Nanobody mutations against a cupin domain protein

The target was an (S)-ureidoglycine aminohydrolase cupin domain-containing protein from Actinomycetota.

Target sequence, possibly a single domain: MQTSGYTMWSGENSSEAGIWECTAGPSYWSLEQNEFVHILSGSMTVTPDDGDSFFAGPGVTFLVPVGWKGTWDIHETLRKLYVLF

Starting nanobody, numbered sequentially along the chain: EVQLVESGGGVVQPGGSLRLSCVASRIIFTLRIMAWYRQTPGNQRDWLATIISLRAMNYADSVKGRFTVSRDNAKNTVYLQMNSLRPEDTALYYCRDDELGYWGQGTLVTVSS

The two are predicted to dock like this:
């Protein structure tokens, strides 16, 4: 797996907006900020530690609240627009 | 030019811990996306962890629960805390600026069995 990104904006309280890209494979996220996510390309299955899986492909928007932990299982190279706040 | 310098590598027994550091020079990298990779001889570099912003962290399954990435922006430093080390963790460890694509020189970790 390989990651890359571009920070478009940063603000107070470590808030940030940007583009992030990751090649196919599973990975584990630990978020200590809220994250708004919009999928630009690629696809994945998201599995929260304490909830049901869901699929995210291009055009899908979702929000993960602070304290969220779970697996992103990327099927095709994922490109997302994100805001951390 | 941006320079990334890793340190903190060494020889440790299985089950041991090490903390790696990556210091950036010639940039202020507050909120820059940073990552850790490792490489064994004859193999490609394997991704381990990414830190986005201050507290959004992503981990490869192979190190989940054992490794923790963090940063100290006042020191332009990214850390990799490695716990419960195994012989298969023996590798050259690199930090990477995921926005600009720069690599450090690497720091060697040897876990002797």
């Amino acid at each position: 797996m390989q990651t890359s990104g571009y920070t478009m904006w940063s603000g107070e309280n470590s808030s940030e907006a940007g583009i992030w890209e990751c090649t196919a494979g599973p990975s584990y996220w630990s978020l200590e900020q809220n994250e708004f996510v919009h999928i630009l390309s690629g696809s994945m299955t998201v599995t929260p530690d304490d909830g049901d899986s869901f699929f995210a492909g291009p055009g899908v928007t979702f929000l993960v609240p602070v304290g969220w932990k779970g697996t992103w299982d990327i099927h095709e190279t994922l490109r997302k627009l994100y805001v951390l706040f | 030019e941006v320079q990334l310098v890793e340190s903190g590598g060494g020889v440790v027994q299985p089950g041991g811990s090490l903390r790696l550091s990556c210091v950036a020079s010639r940039i202020i990298f507050t909120l820059r996306i940073m990552a850790w990779y490792r490489q064994t001889p004859g193999n490609q570099r394997d991704w381990l962890a990414t830190i986005i912003s201050l507290r959004a962290m992503n981990y490869a399954d192979s190190v989940k629960g054992r490794f923790t990435v963090s940063r100290d922006n006042a020191k332009n430093t990214v850390y990799l805390q490695m716990n419960s080390l195994r012989p298969e963790d023996t590798a050259l460890y690199y930090c990477r600026d995921d926005e600009l694509g720069y690599w450090g020189q690497g720091t060697l970790v040897t876990v002797s069995s």

Every structure and binding effect described here was predicted by computation rather than measured.

We began with Thr50His/Asp98Gln, which was predicted to impair binding severely. The binder's Thr50 in CDR2 and Asp98 in CDR3 had both hydrogen-bonded to target Thr3. The mutant could not be placed reliably on the target, so crowding by the larger side chains was only a guess. The starting design remained the incumbent.

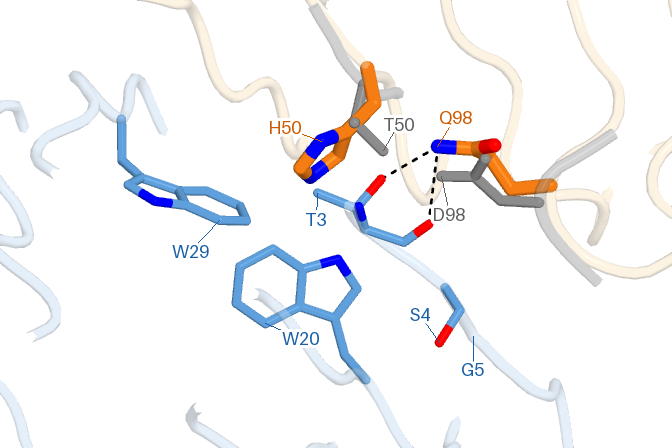
Thr50His/Asp98Gln near target Thr3, Ser4 and Gly5, with old side chains gray, new ones orange and target residues blue. The close-ups each come from a single predicted structure, whose polar contacts are dashed; the text counts only contacts that most of the models share.

With Arg55Tyr/Arg96Ser, predicted binding was weaker. Tyrosine in CDR2 lay against target Ser14, Glu32 and Gln33 but gave up arginine's salt bridge to Glu32. Serine in CDR3 lost the hydrogen bond to the target's Thr3 backbone. Either mutation could have been responsible, and neither was kept.

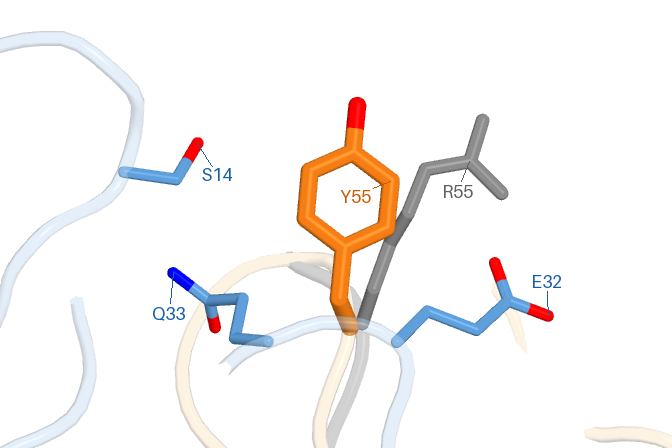
Arg55Tyr beside target Ser14, Glu32 and Gln33.

Next, Asn58Ala was predicted to improve binding and became the incumbent. This CDR2 asparagine had hydrogen-bonded to target Ser27 and Trp29, whereas alanine simply rested against Trp29. Burying an amide costs it its bonds to water, so a small nonpolar group may have suited the tryptophan better.

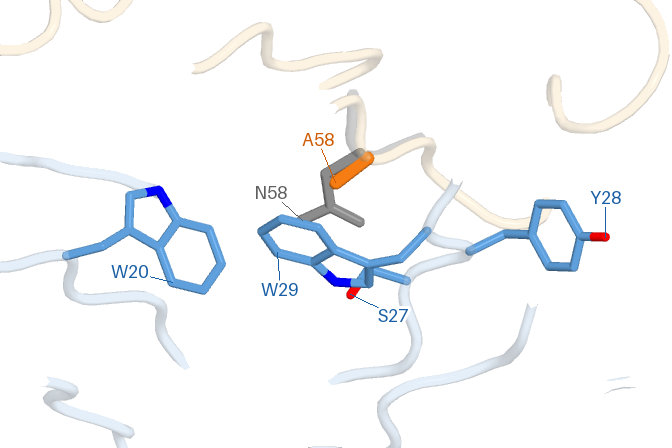
Asn58Ala near target Ser27 and Trp29.

Leu31Ile/Arg55Asn gave stronger predicted binding and was carried forward. In CDR1, Leu31 had only grazed target Thr7 and Ser10, and isoleucine found no lasting partner. Asn55 kept the backbone bond to target Glu32 and traded the salt bridge for a hydrogen bond to target Gln33. The salt bridge thus looked dispensable, though neither mutation could claim the gain alone.

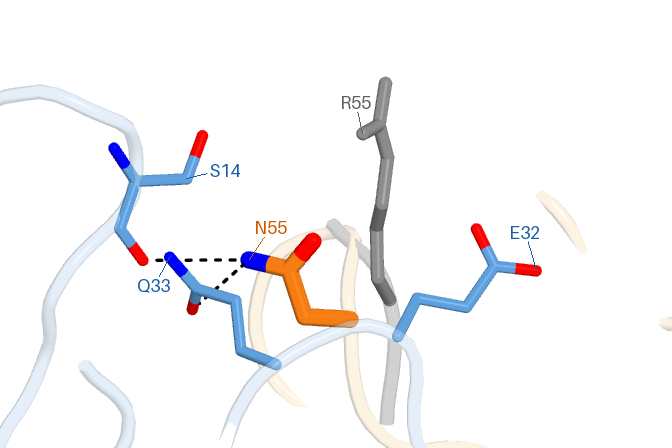
Arg55Asn among target Ser14, Glu32 and Gln33.

For Arg32Val/Thr50Ile/Tyr59Arg, predicted binding was far weaker, and the incumbent stayed. Valine in CDR1 still touched target Thr7 but lost arginine's hydrogen bond to target Ser10 and salt bridge to Glu16. Ile50 replaced a hydrogen bond to target Thr3 with packing against Thr3 and Trp20. Arg59 in CDR2 added contacts with target Tyr28 and Ser30, but the set as a whole still fell short.

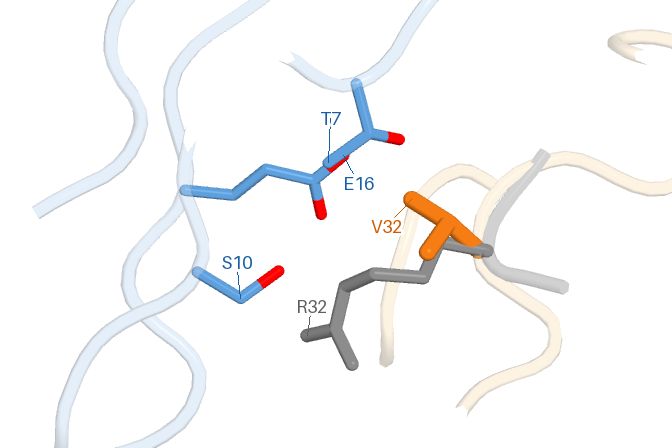
Arg32Val near target Thr7, Ser10 and Glu16.

Ile33Met left predicted binding essentially unchanged and was not adopted. Like isoleucine, this CDR1 methionine covered target Gly5 and Tyr6, and it also reached Tyr82. The binder's Arg32 and Ser53 meanwhile lost their bonds to target Glu16, which may have offset the extra packing.

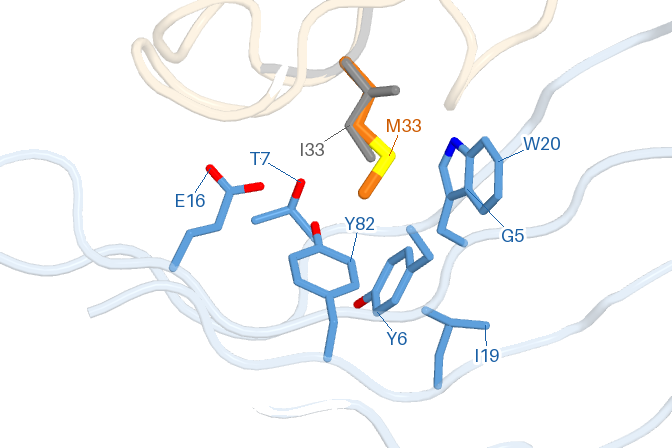
Ile33Met near target Gly5, Tyr6 and Tyr82.

Glu99Ile was predicted to impair binding greatly and was set aside. The CDR3 glutamate had lain along target Gly5 and Tyr6 and hydrogen-bonded to both the backbone and side chain of Thr7. Isoleucine, with no polar side-chain atoms, only brushed this strand, suggesting that those bonds were an important anchor.

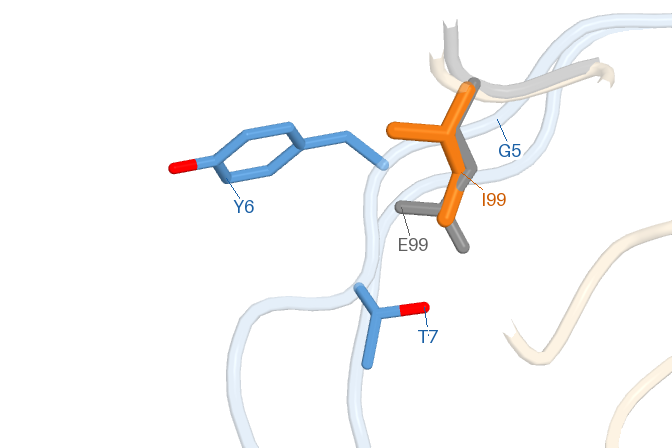
Glu99Ile along target Gly5, Tyr6 and Thr7.

Predicted binding was much weaker with Arg32Pro/Ala58Asn/Glu99Arg, which was discarded. Pro32 retained only packing against target Thr7, and Arg99 only packing against target Tyr6. Asn58 regained a bond to target Ser27 but undid an earlier favorable mutation. Any of the three could have contributed.

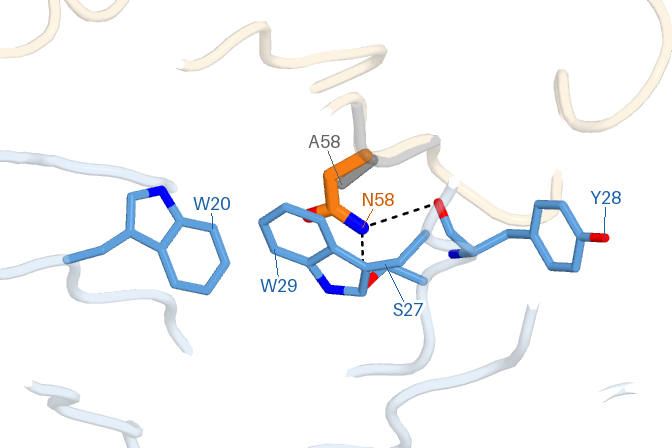
Ala58Asn near target Ser27, Tyr28 and Trp29.

Tyr59Arg on its own was predicted to impair binding sharply, so tyrosine stayed. Arginine preserved the backbone bond to target Tyr28 and even packed against that residue, leaving the loss unexplained by its contacts. Perhaps the aromatic ring supported the nanobody's own structure. This mutation could also have accounted for much of the fifth round's decline.

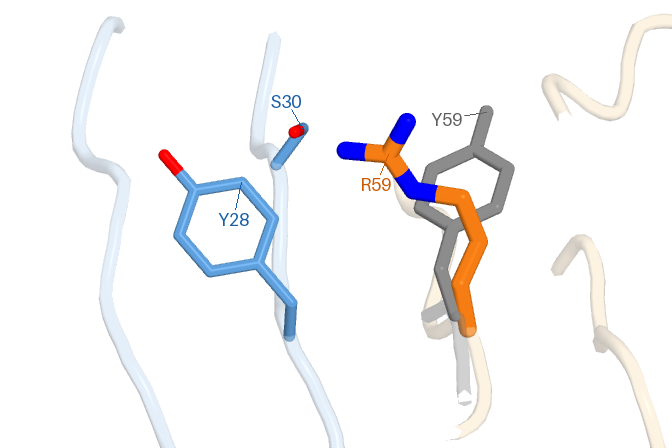
Tyr59Arg beside target Tyr28 and Ser30.

Ile33Val/Glu99Asn made predicted binding far weaker and was rejected. The shorter Val33 touched target Gly5 but no longer Tyr6. Asn99 hydrogen-bonded to target Thr7 and the Gly5 backbone, yet lost the bond to the Thr7 backbone and the packing against Tyr6. Glutamate's length may have mattered along with its polarity, although valine could have shared the blame.

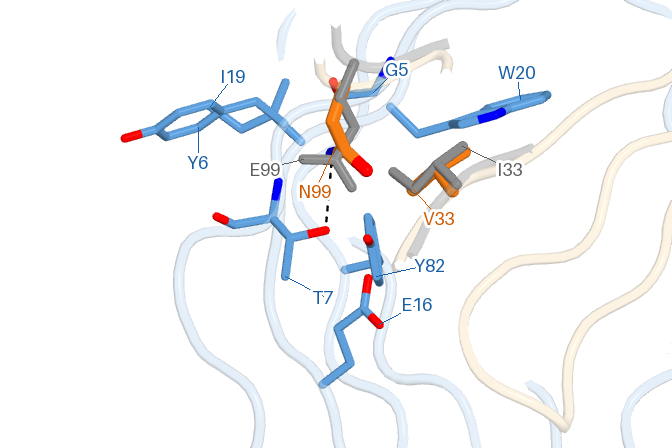
Ile33Val/Glu99Asn near target Gly5, Tyr6 and Thr7.

Ser53Gly was predicted to improve binding and took over as the incumbent. The CDR2 serine had hydrogen-bonded to target Glu16 and the Ser14 backbone, while glycine hardly met Glu16. Fewer contacts did not explain a gain, but glycine permits backbone angles that are unfavorable for other residues and may have relaxed the loop.

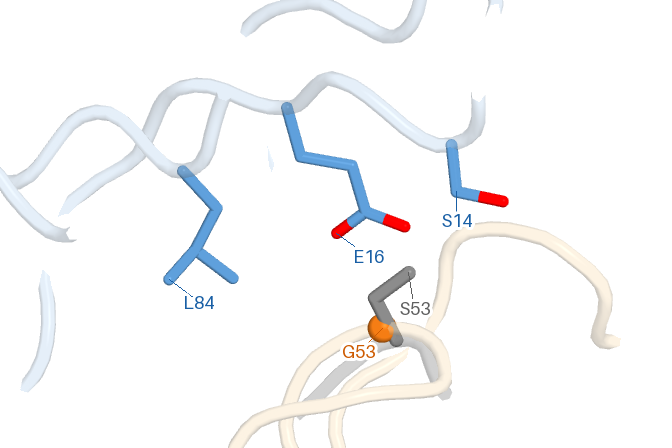
Ser53Gly near target Ser14 and Glu16.

With Ile28Thr/Met34Ala/Asn55Gly, predicted binding was stronger, and all three mutations were retained. The CDR1 positions 28 and 34 made no persistent target contact before or after. Gly55 kept the backbone bond to target Glu32 and bonded to target Gln33 through its own backbone, while the binder's Thr50 gained packing against target Trp20. Position 55 seemed to need no side chain, though the gain could also have come from within the nanobody.

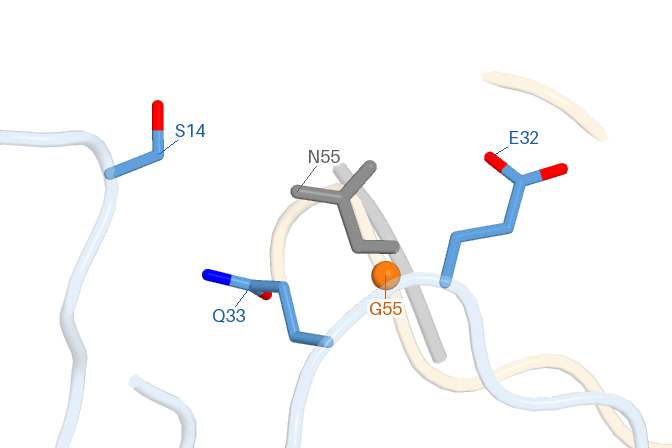
Asn55Gly near target Ser14, Glu32 and Gln33.

Thr50Phe/Arg96Leu was predicted to impair binding heavily and was dropped. Threonine had rested against target Trp20. Phenylalanine also reached target Thr3 and Trp29, while the binder's Ile52 lost Trp29, as though the ring had displaced it. Leu96 forfeited arginine's bond to the target's Thr3 backbone, another possible cause.

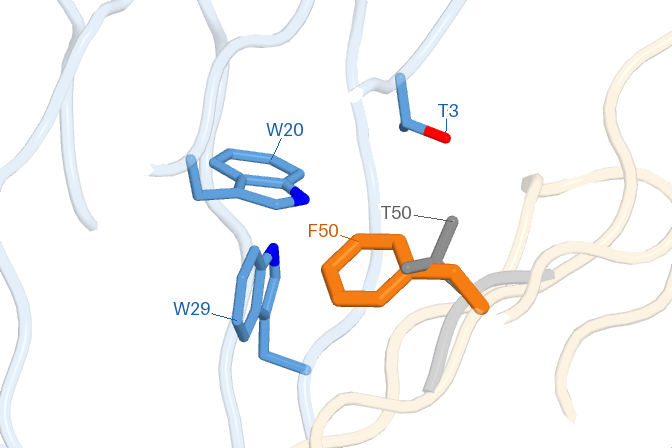
Thr50Phe among target Thr3, Trp20 and Trp29.

Predicted binding was about the same with Ile52Leu, and the incumbent stood. This CDR2 isoleucine sat in a hydrophobic patch formed by target Trp20, Trp29, Tyr82 and Leu84. Leucine lost Leu84 but kept the aromatic partners, so the patch seemed to accept either shape. The binder's Glu99 also lost its bond to the target's Thr7 side chain, which made its bond to that backbone look the more important.

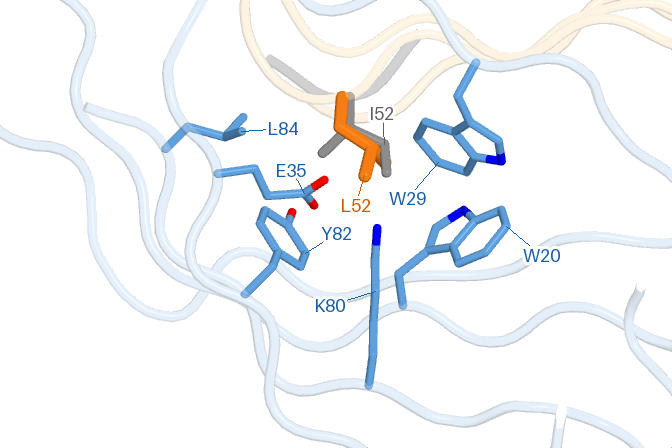
Ile52Leu near target Trp20, Trp29, Tyr82 and Leu84.

Arg32Lys/Gly55Ser/Asp98Gly made little difference to predicted binding and was not taken forward. Lysine reproduced arginine's contacts with target Thr7 and Ser10, and serine kept bonds to target Glu32 and Gln33. Gly98 lost aspartate's contacts with target Thr3 and Ser4 but preserved the backbone bond to Gly5. Unless the other mutations compensated, the aspartate side chain was not essential.

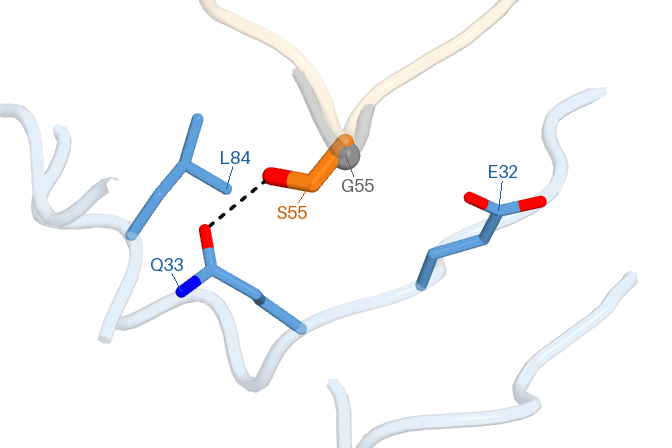
Gly55Ser near target Glu32 and Gln33.

With Gly55Leu/Asp98Arg, predicted binding was much weaker, and the pair was abandoned. Leu55 packed against target Gln33 instead of bonding to it. Arg98 lay against target Ser4 and Tyr6, without aspartate's bonds to Thr3 and Gly5. The binder's Arg96 and Glu99 also lost their bonds to the target backbone, suggesting that the long side chain had unsettled CDR3, though leucine's share was unknown.

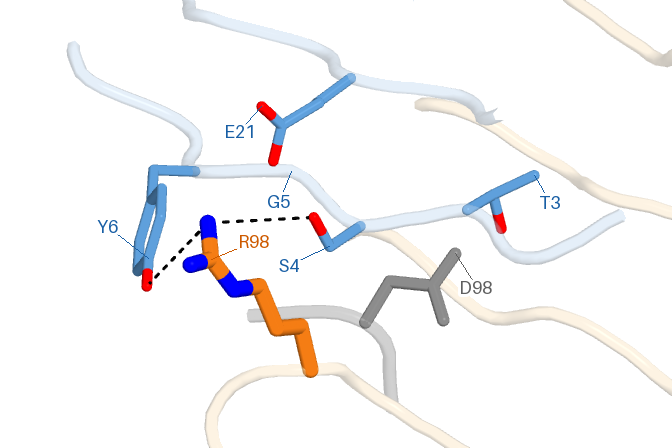
Asp98Arg along target Thr3, Ser4, Gly5 and Tyr6.

Asp98Leu was predicted to impair binding, so aspartate remained. Leucine kept the packing against target Thr3 and Ser4 and the backbone bond to Gly5, but could not hydrogen-bond to Thr3. The framework's Tyr37 and Trp47 lost their Thr3 contacts too. Since similar losses had been tolerated in the design with Gly98, nonpolar bulk in a polar spot seemed the likelier problem.

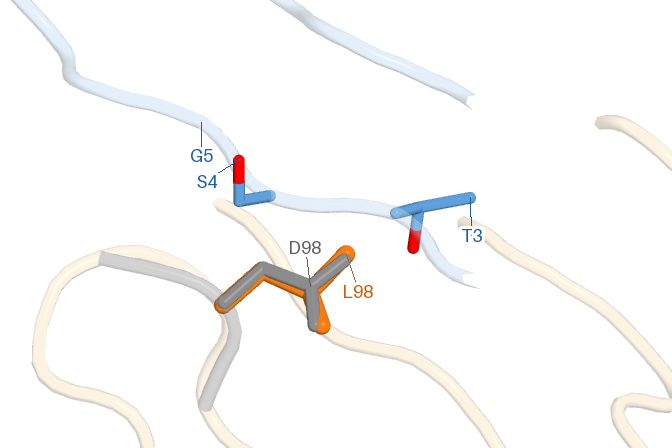
Asp98Leu beside target Thr3, Ser4 and Gly5.

The best design overall was the incumbent from the twelfth round, carrying Ile28Thr/Leu31Ile/Met34Ala/Ser53Gly/Arg55Gly/Asn58Ala. Its predicted binding was far stronger than the starting nanobody's, and its interface was modelled with confidence.

Final sequence: EVQLVESGGGVVQPGGSLRLSCVASRITFTIRIAAWYRQTPGNQRDWLATIIGLGAMAYADSVKGRFTVSRDNAKNTVYLQMNSLRPEDTALYYCRDDELGYWGQGTLVTVSS

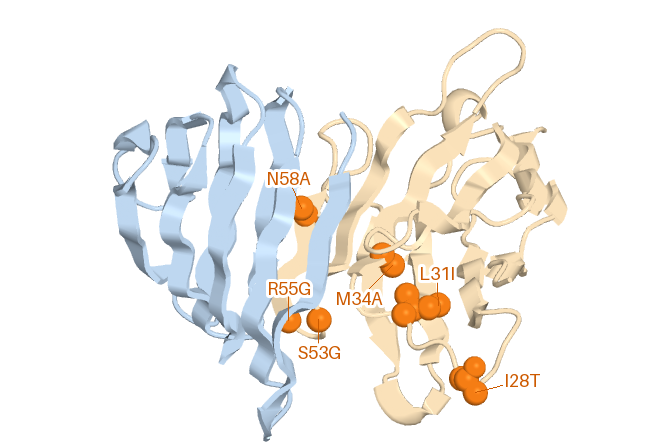
The final complex, with the target pale blue, the binder pale orange and side chains that differ from the start as orange spheres.

What did this target want from a binder? Along its strand from Thr3 to Thr7, the predictions favored polar partners in CDR3: glutamate at 99, aspartate at 98 with its backbone paired to target Gly5, and probably arginine at 96. Glycine at 98 was tolerated in combination, whereas every design with a bulkier residue there, or any replacement at 99, fared worse. Nearby, arginine or lysine at binder position 32 reached target Ser10, and isoleucine or methionine at 33 covered target Gly5 and Tyr6.

Around target Trp20 and Trp29, the predictions favored isoleucine or leucine at binder position 52, alanine at 58 and threonine at 50, where larger residues appeared only in poorer combinations. Binder positions 55, 57 and 59 paired through their backbones with target Glu32, Ser30 and Tyr28. The favored CDR2 had glycine at 53, a small residue at 55 and tyrosine rather than arginine at 59. Overall, the predictions favored preserving backbone bonds and trimming selected CDR2 side chains, and argued against adding bulk merely to touch more of the target.